Q: The target is a bacterial RNA-binding S4 domain-containing protein: MVDRGLAESRAAAQRLVMAGRVRVDEEPVTKPSQRVGPGEEIRLEPGPRYVSRGGEKLAHALEAFPIEVEGKICADVGASTGGFTDCLLQHRAARVYALDVGRGLLHWRLREDPRVIVMEGVNARYQPQMPEGIQIATIDAAFISLELLMPVVRGWLVAGGQLVALIKPQFEAGRESVGKQGVVRDPAVHRRVVEKILSAASSTGLTPQGVLRSPLIGPKGNAEFLLWCVMDGPVFPLEEQLLALFAAAAG

The starting nanobody, numbered sequentially along its chain, is: QLQLQESGPGLVKPSETLSLTCTVSGGSVSDVHYYWSWIRQPPGKGLEWIGHILAKLVPNYNPSLENRVTISVDTSKNQFSLKLSSVTAADTAVYYCARRRTNSSDLEDFDYRGQGTLVTVSS

In silico complex, binder last:
Amino acid sequence: MVDRGLAESRAAAQRLVMAGRVRVDEEPVTKPSQRVGPGEEIRLEPGPRYVSRGGEKLAHALEAFPIEVEGKICADVGASTGGFTDCLLQHRAARVYALDVGRGLLHWRLREDPRVIVMEGVNARYQPQMPEGIQIATIDAAFISLELLMPVVRGWLVAGGQLVALIKPQFEAGRESVGKQGVVRDPAVHRRVVEKILSAASSTGLTPQGVLRSPLIGPKGNAEFLLWCVMDGPVFPLEEQLLALFAAAAG
Amino acid sequence: QLQLQESGPGLVKPSETLSLTCTVSGGSVSDVHYYWSWIRQPPGKGLEWIGHILAKLVPNYNPSLENRVTISVDTSKNQFSLKLSSVTAADTAVYYCARRRTNSSDLEDFDYRGQGTLVTVSS
């Protein structure tokens, strides 16, 4: 690898091999000492696009919905390691306020990015304002209902500000609807949760514009859904989207 | 060129409110890249973090003091302030204002600190 300019040092090459990111003639290399013949092709697999898989969830929403991130002032509620923050930065956000109740979780590359304002040890539920108007807010929170967060986040938004929120049925459903291992498997429960959150968003003045199934399943197999809202946006009928979203479960 | 200067009464009677102001020069209390912090050092003890504030947002406080502490910002004077109510002799300490970058995960990783002001709680 070093002799072919694919890594800066032997130690760097070894780390890439141990991470499973190196292939020789499309076969994985599992040992740094593996010999490579002159006619064999070394290929370095791409690393993860985002600091966490959460970034892929937001990217899916940004690809599906007409949301322009470039140049925008954004807030990432529930930043954690920073998957959503990283996604917003890769889409050229001008600034990202990364909020989390925890401390020290945000990936070091994101901490050092001058566009990132780190707000750790902060419970977003109790922050009635931000230092400036937010144009795009994202929510990826655990152990709290979106019904509690959406009214506060709405208060941060400028006119026409947007929200992308991850609906997690296991944190929205009643105790009787959650399985023993914290998994909500029933498609009827999924639909009721999505409809409840759509109604709550509308009542808060965060008008739903779209809903999608997340491309990734949660840690215990929980389905997740992506909600797109616009502050005081036009009423947008979602009946066809809801039918499509749950049609596969029916068939 | 950033300078932080504490000001306020050096003597406070028990049960009254301790009130200090930090004047910031060479920088802005509204700069979103920084937390503006209050810390104190009681006689013979280590430093104690009291709380901090980012711009004019809701402050965060040390849980042991949160029922008695208010931190606020006056952007027009480029100042931030500490009020500590219902003081006792245990609140006698040297009080410092300090600045911390938001990207540091350590609450006491200050890049600038004032000279400190002694506040004595006594009859």

A: Every structure and binding outcome here comes from prediction rather than measurement.

Q: Tell me plainly whether T102→F, in the binder's CDR3, helps or harms binding.

A: It harms predicted binding greatly. Threonine only grazes target I117 and V118, and with phenylalanine the binder cannot be placed reliably. The ring may be too bulky to fit beside that strand.

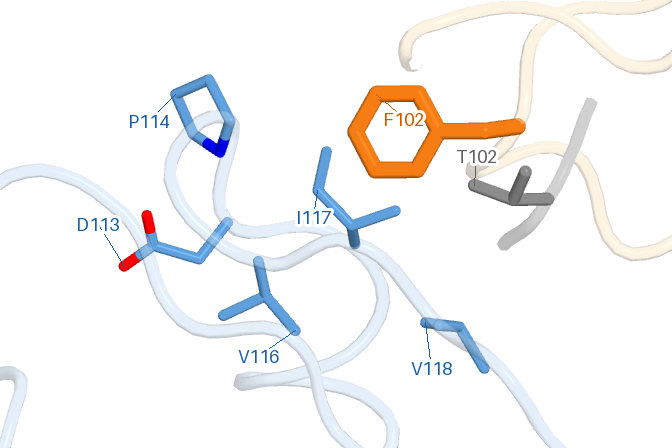
T102→F near target P114, I117 and V118, with the old side chain gray, the new one orange and target residues blue. The close-ups each come from a single predicted structure, whose polar contacts are dashed; the text counts only contacts that most of the models share.

Q: Would Y35→M, in CDR1, be worth keeping?

A: No, predicted binding declines sharply. Tyrosine lightly brushes target V118, M119 and E120, while methionine yields no dependable complex. Such faint contacts do not explain so large a loss.

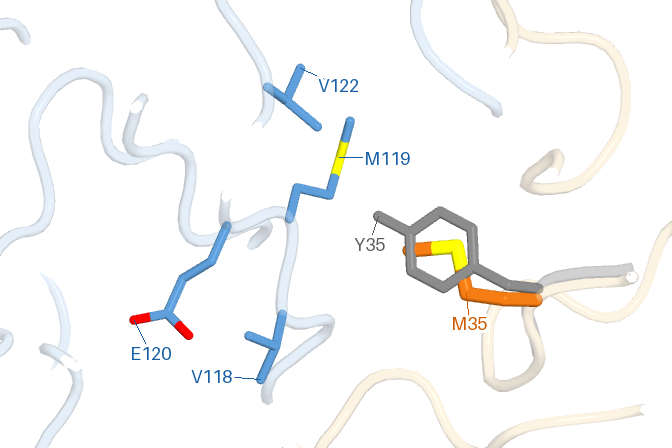
Y35→M beside target V118, M119 and E120.

Q: True or false: relative to the running best, V58→S in CDR2 would favor binding.

A: False; it is predicted to disfavor binding strongly. Valine rests against target Q127 and P128, and the serine variant has no convincing placement. A small hydroxyl side chain probably cannot replace valine's nonpolar surface against the proline ring.

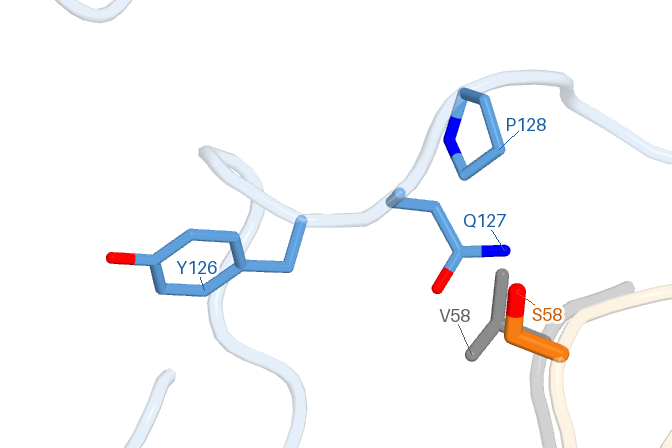
V58→S beside target Y126, Q127 and P128.

Q: Any binding benefit from L107→Q, in CDR3?

A: None. It is a large predicted liability. Leucine lies against target R103, and with glutamine the binding arrangement becomes uncertain. Arginine has a hydrocarbon stem beneath its charged tip, which may prefer a nonpolar neighbor.

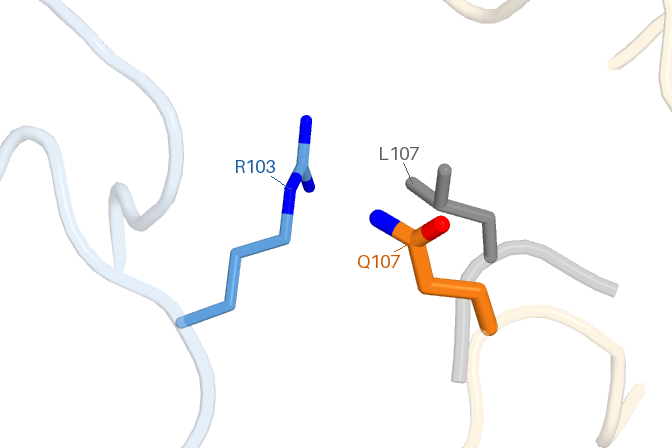
L107→Q beside target R103.

Q: So if I introduce V32→L in CDR1, does binding go down?

A: Yes, predicted binding drops steeply. Valine nestles against target I117 and P131, whereas leucine gives no trustworthy fit. Both are hydrophobic, so the extra length or different branching is the likely difficulty.

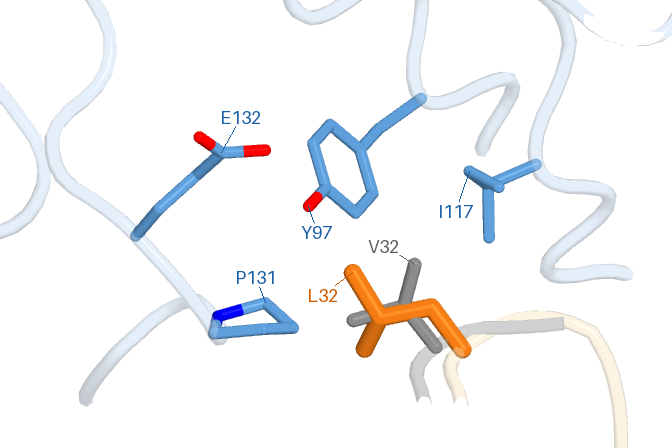
V32→L near target Y97, I117 and P131.

Q: My colleague thinks the L107→P variant binds more poorly than the running best. Is that true?

A: Yes, it is predicted to bind far more poorly. Leucine's packing against target R103 gives way to an uncertain complex. Proline is nonpolar too, but it has less reach and constrains the backbone, which could distort CDR3.

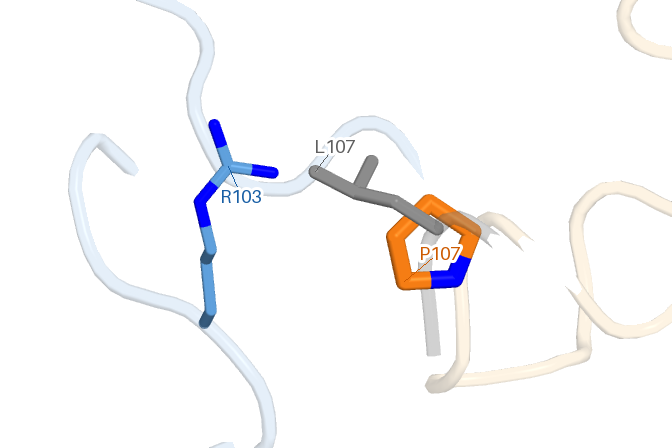
L107→P beside target R103.

Q: Does S105→I, in CDR3, help or harm binding?

A: It helps predicted binding, and this variant replaces the starting design as the running best. Serine only skims target G104, R111 and E120, while isoleucine packs against G104 and R111. Its larger hydrocarbon side chain plausibly covers the exposed glycine backbone and the arginine stem.

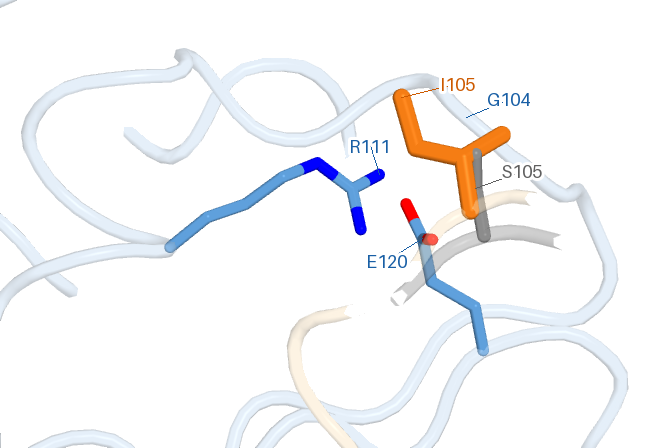
S105→I among target G104, R111 and E120.

Q: With binder I105 carried forward, would L57→E in CDR2 be worth adopting?

A: No, expected binding falls a long way. Leucine sits against target Q129, M130 and P131, and glutamate leaves no credible docking. Pressing a charge onto this largely nonpolar stretch probably strips away its water with little in return.

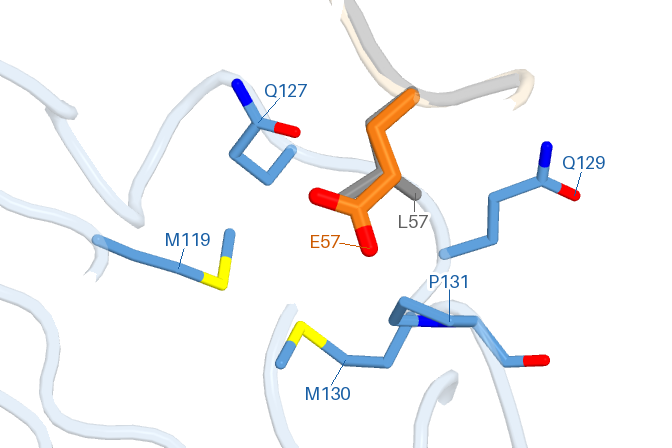
L57→E, overlaid on the earlier design's pose, near target Q129, M130 and P131.

Q: True or false: L107→E would favor binding over the running best.

A: False; modelled binding is far weaker. Glutamate might seem a natural partner for target R103, where leucine packs, but no reliable complex emerges. Opposite charge apparently cannot make up for leucine's shape and nonpolar surface.

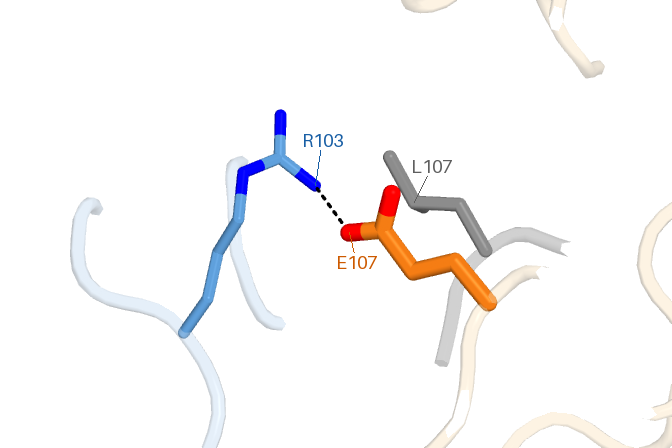
L107→E beside target R103.

Q: Is there any binding benefit from Y35→E?

A: None; the predicted cost is large. In the running best, this tyrosine hydrogen-bonds to the backbone of target V118. Glutamate keeps no consistent target contact, and binder I105 also loses its packing against target G104. Since methionine fares badly too, the tyrosine's long, rigid, hydroxyl-tipped shape may be what matters.

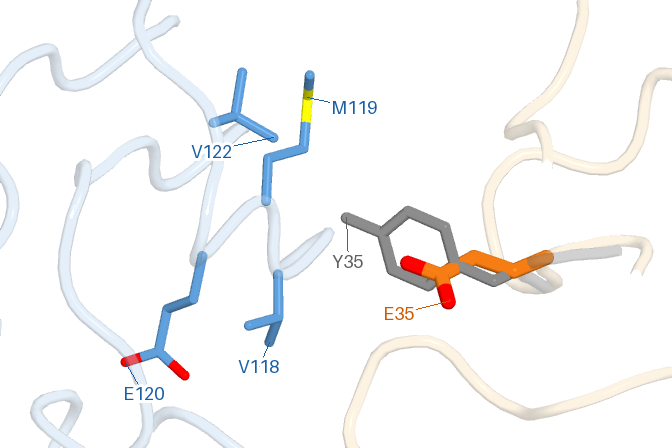
Y35→E beside target V118, M119 and E120.

Q: If I introduce N103→L in the binder's CDR3, does binding go down?

A: Yes, it drops heavily in the prediction. Asparagine packs against target R111 and hydrogen-bonds to that residue's backbone. Leucine bonds to R111 through its own backbone instead, and the packing disappears. A bulky nonpolar side chain may sit poorly here.

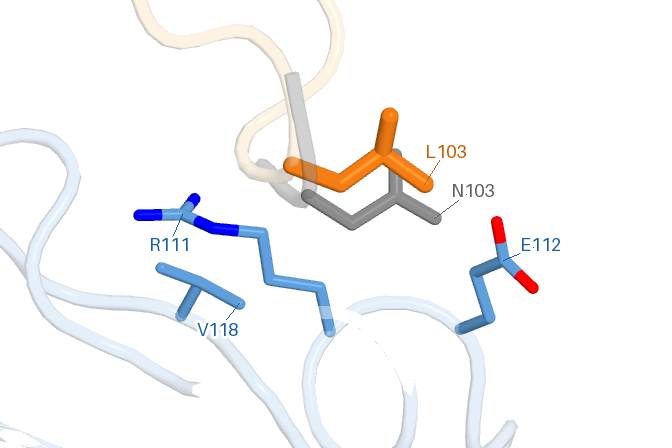
N103→L near target R111, E112 and V118.

Q: My colleague expects V32→Y to bind more poorly than the running best. Do you agree?

A: Yes, predicted binding is weaker. Tyrosine keeps valine's contacts with target I117 and P131 and adds packing and a hydrogen bond with target R95. However, the backbone of binder K56 loses its hydrogen bond to target Q129. Taken with the leucine result, this suggests that extra bulk here disturbs the wider fit, even when it adds local contacts.

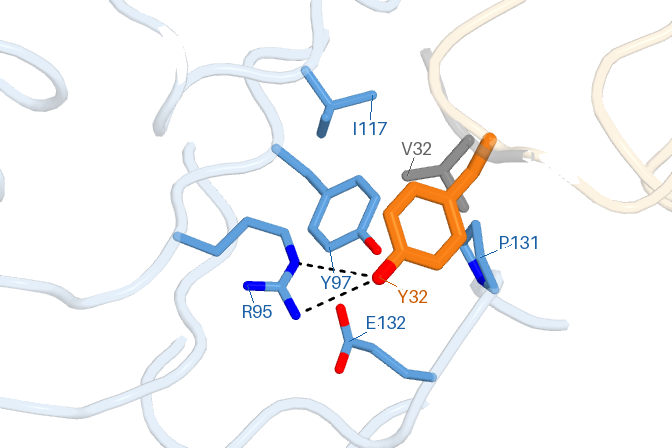
V32→Y near target R95, I117 and P131.

Q: Plainly, does T102→I help or harm?

A: It harms computed binding severely. Threonine packs against target V118 in the running best, but the isoleucine variant finds no clear placement. Like phenylalanine, isoleucine adds bulk and removes the hydroxyl, and either change could be responsible.

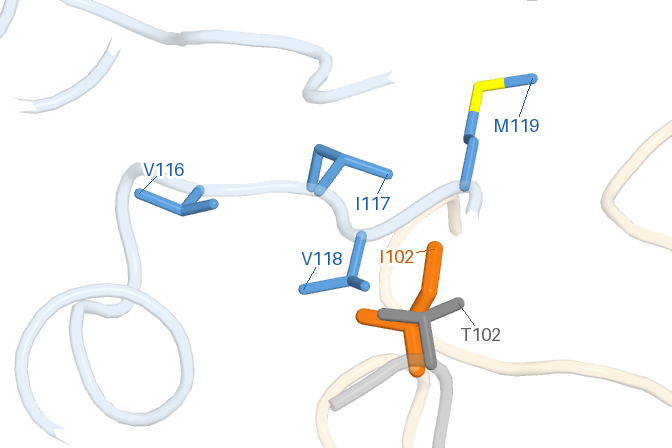
T102→I beside target V116, I117, V118 and M119.

Q: Would L107→Q be worth keeping now that the binder carries I105?

A: No, predicted binding declines again, though less drastically. Glutamine makes only glancing contact with target R103, where leucine packs. Binder R100 also no longer sits close to that like-charged arginine, but any relief from repulsion seems too small to offset the lost packing.

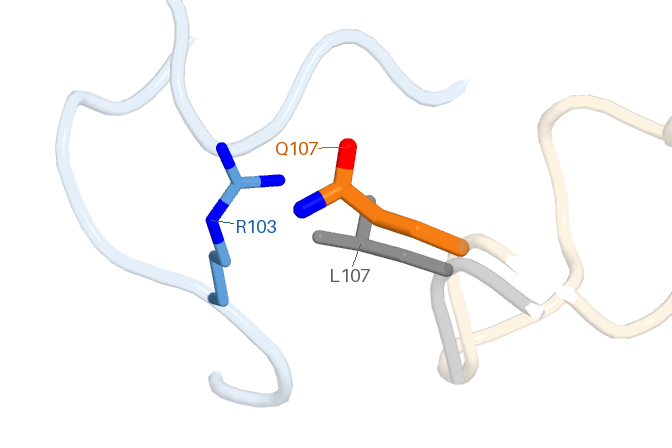
L107→Q beside target R103.

Q: True or false: N60→Q, in CDR2, would favor binding.

A: False; predicted binding is about the same, so the running best keeps asparagine. Both amides hydrogen-bond to the backbone of target G121, which suggests the site tolerates a longer side chain that preserves the bond.

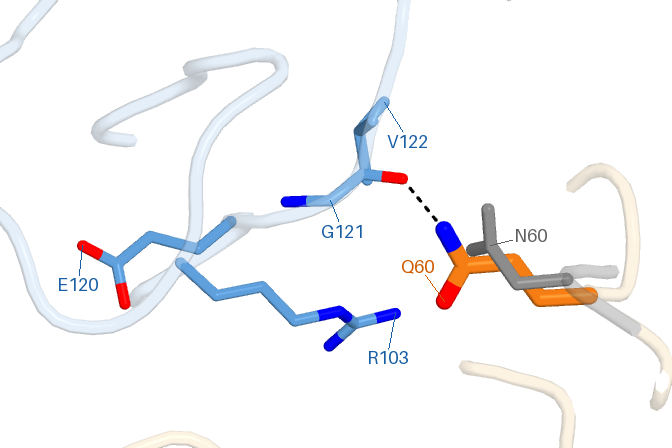
N60→Q near target E120, G121 and V122.

Q: Any binding benefit from N103→S in the binder?

A: Yes, a large predicted benefit, and it becomes the running best. Asparagine's hydrogen bond to the backbone of target R111 gives way to one between serine's own backbone and R111. Leucine makes that exchange too, but serine also keeps the packing against R111, and binder T102 gains a hydrogen bond to the backbone of target V118. The smaller residue may let CDR3 settle more snugly against that strand.

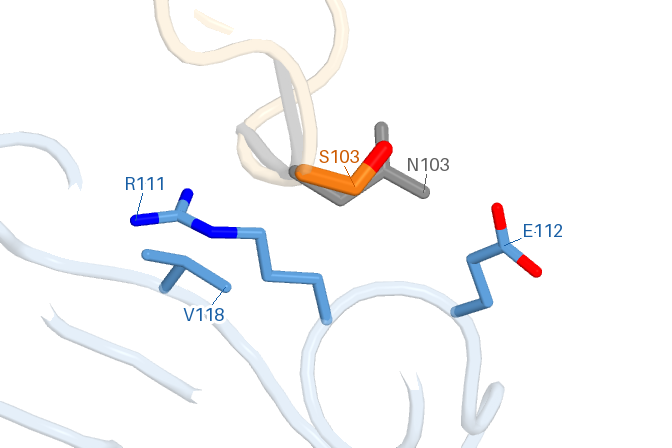
N103→S near target R111, E112 and V118.

Q: Which design is best overall?

A: The S105→I/N103→S variant. It is predicted to bind far better than the starting design, with moderate confidence in the modelled interface. Its sequence is: QLQLQESGPGLVKPSETLSLTCTVSGGSVSDVHYYWSWIRQPPGKGLEWIGHILAKLVPNYNPSLENRVTISVDTSKNQFSLKLSSVTAADTAVYYCARRRTSSIDLEDFDYRGQGTLVTVSS

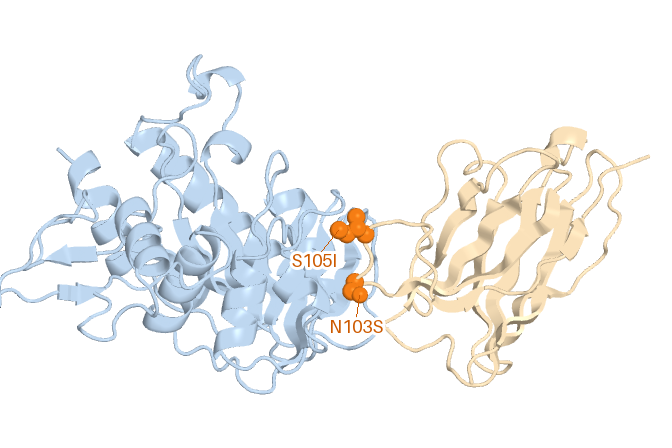
The whole complex, with the target pale blue, the binder pale orange and the S105→I/N103→S side chains as orange spheres.

Q: What does this target want from a binder?

A: The predictions favor closely fitted nonpolar side chains: binder V32 against target I117 and P131, L57 against target M119 and the Q129 to P131 stretch, and V58 against target Q127 and P128. Binder L54 also covers target M119, though no trial tests it. In CDR3, they favor I105 against target G104 and R111, and L107 against target R103, so hydrocarbon appears to suit both arginines.

They also favor polar groups that reach the target's backbone: binder Y35 and T102 at target V118, and either amide at binder position 60 for target G121. Binder H33, also untested, bonds to the backbone of target P114. At binder position 103, small serine does best of the residues tried.

The predictions argue against enlarging binder V32, putting bulky hydrophobic residues at 102 or 103, or replacing Y35. They likewise disfavor a negative charge at binder position 57, serine at 58, and glutamine, glutamate or proline at 107.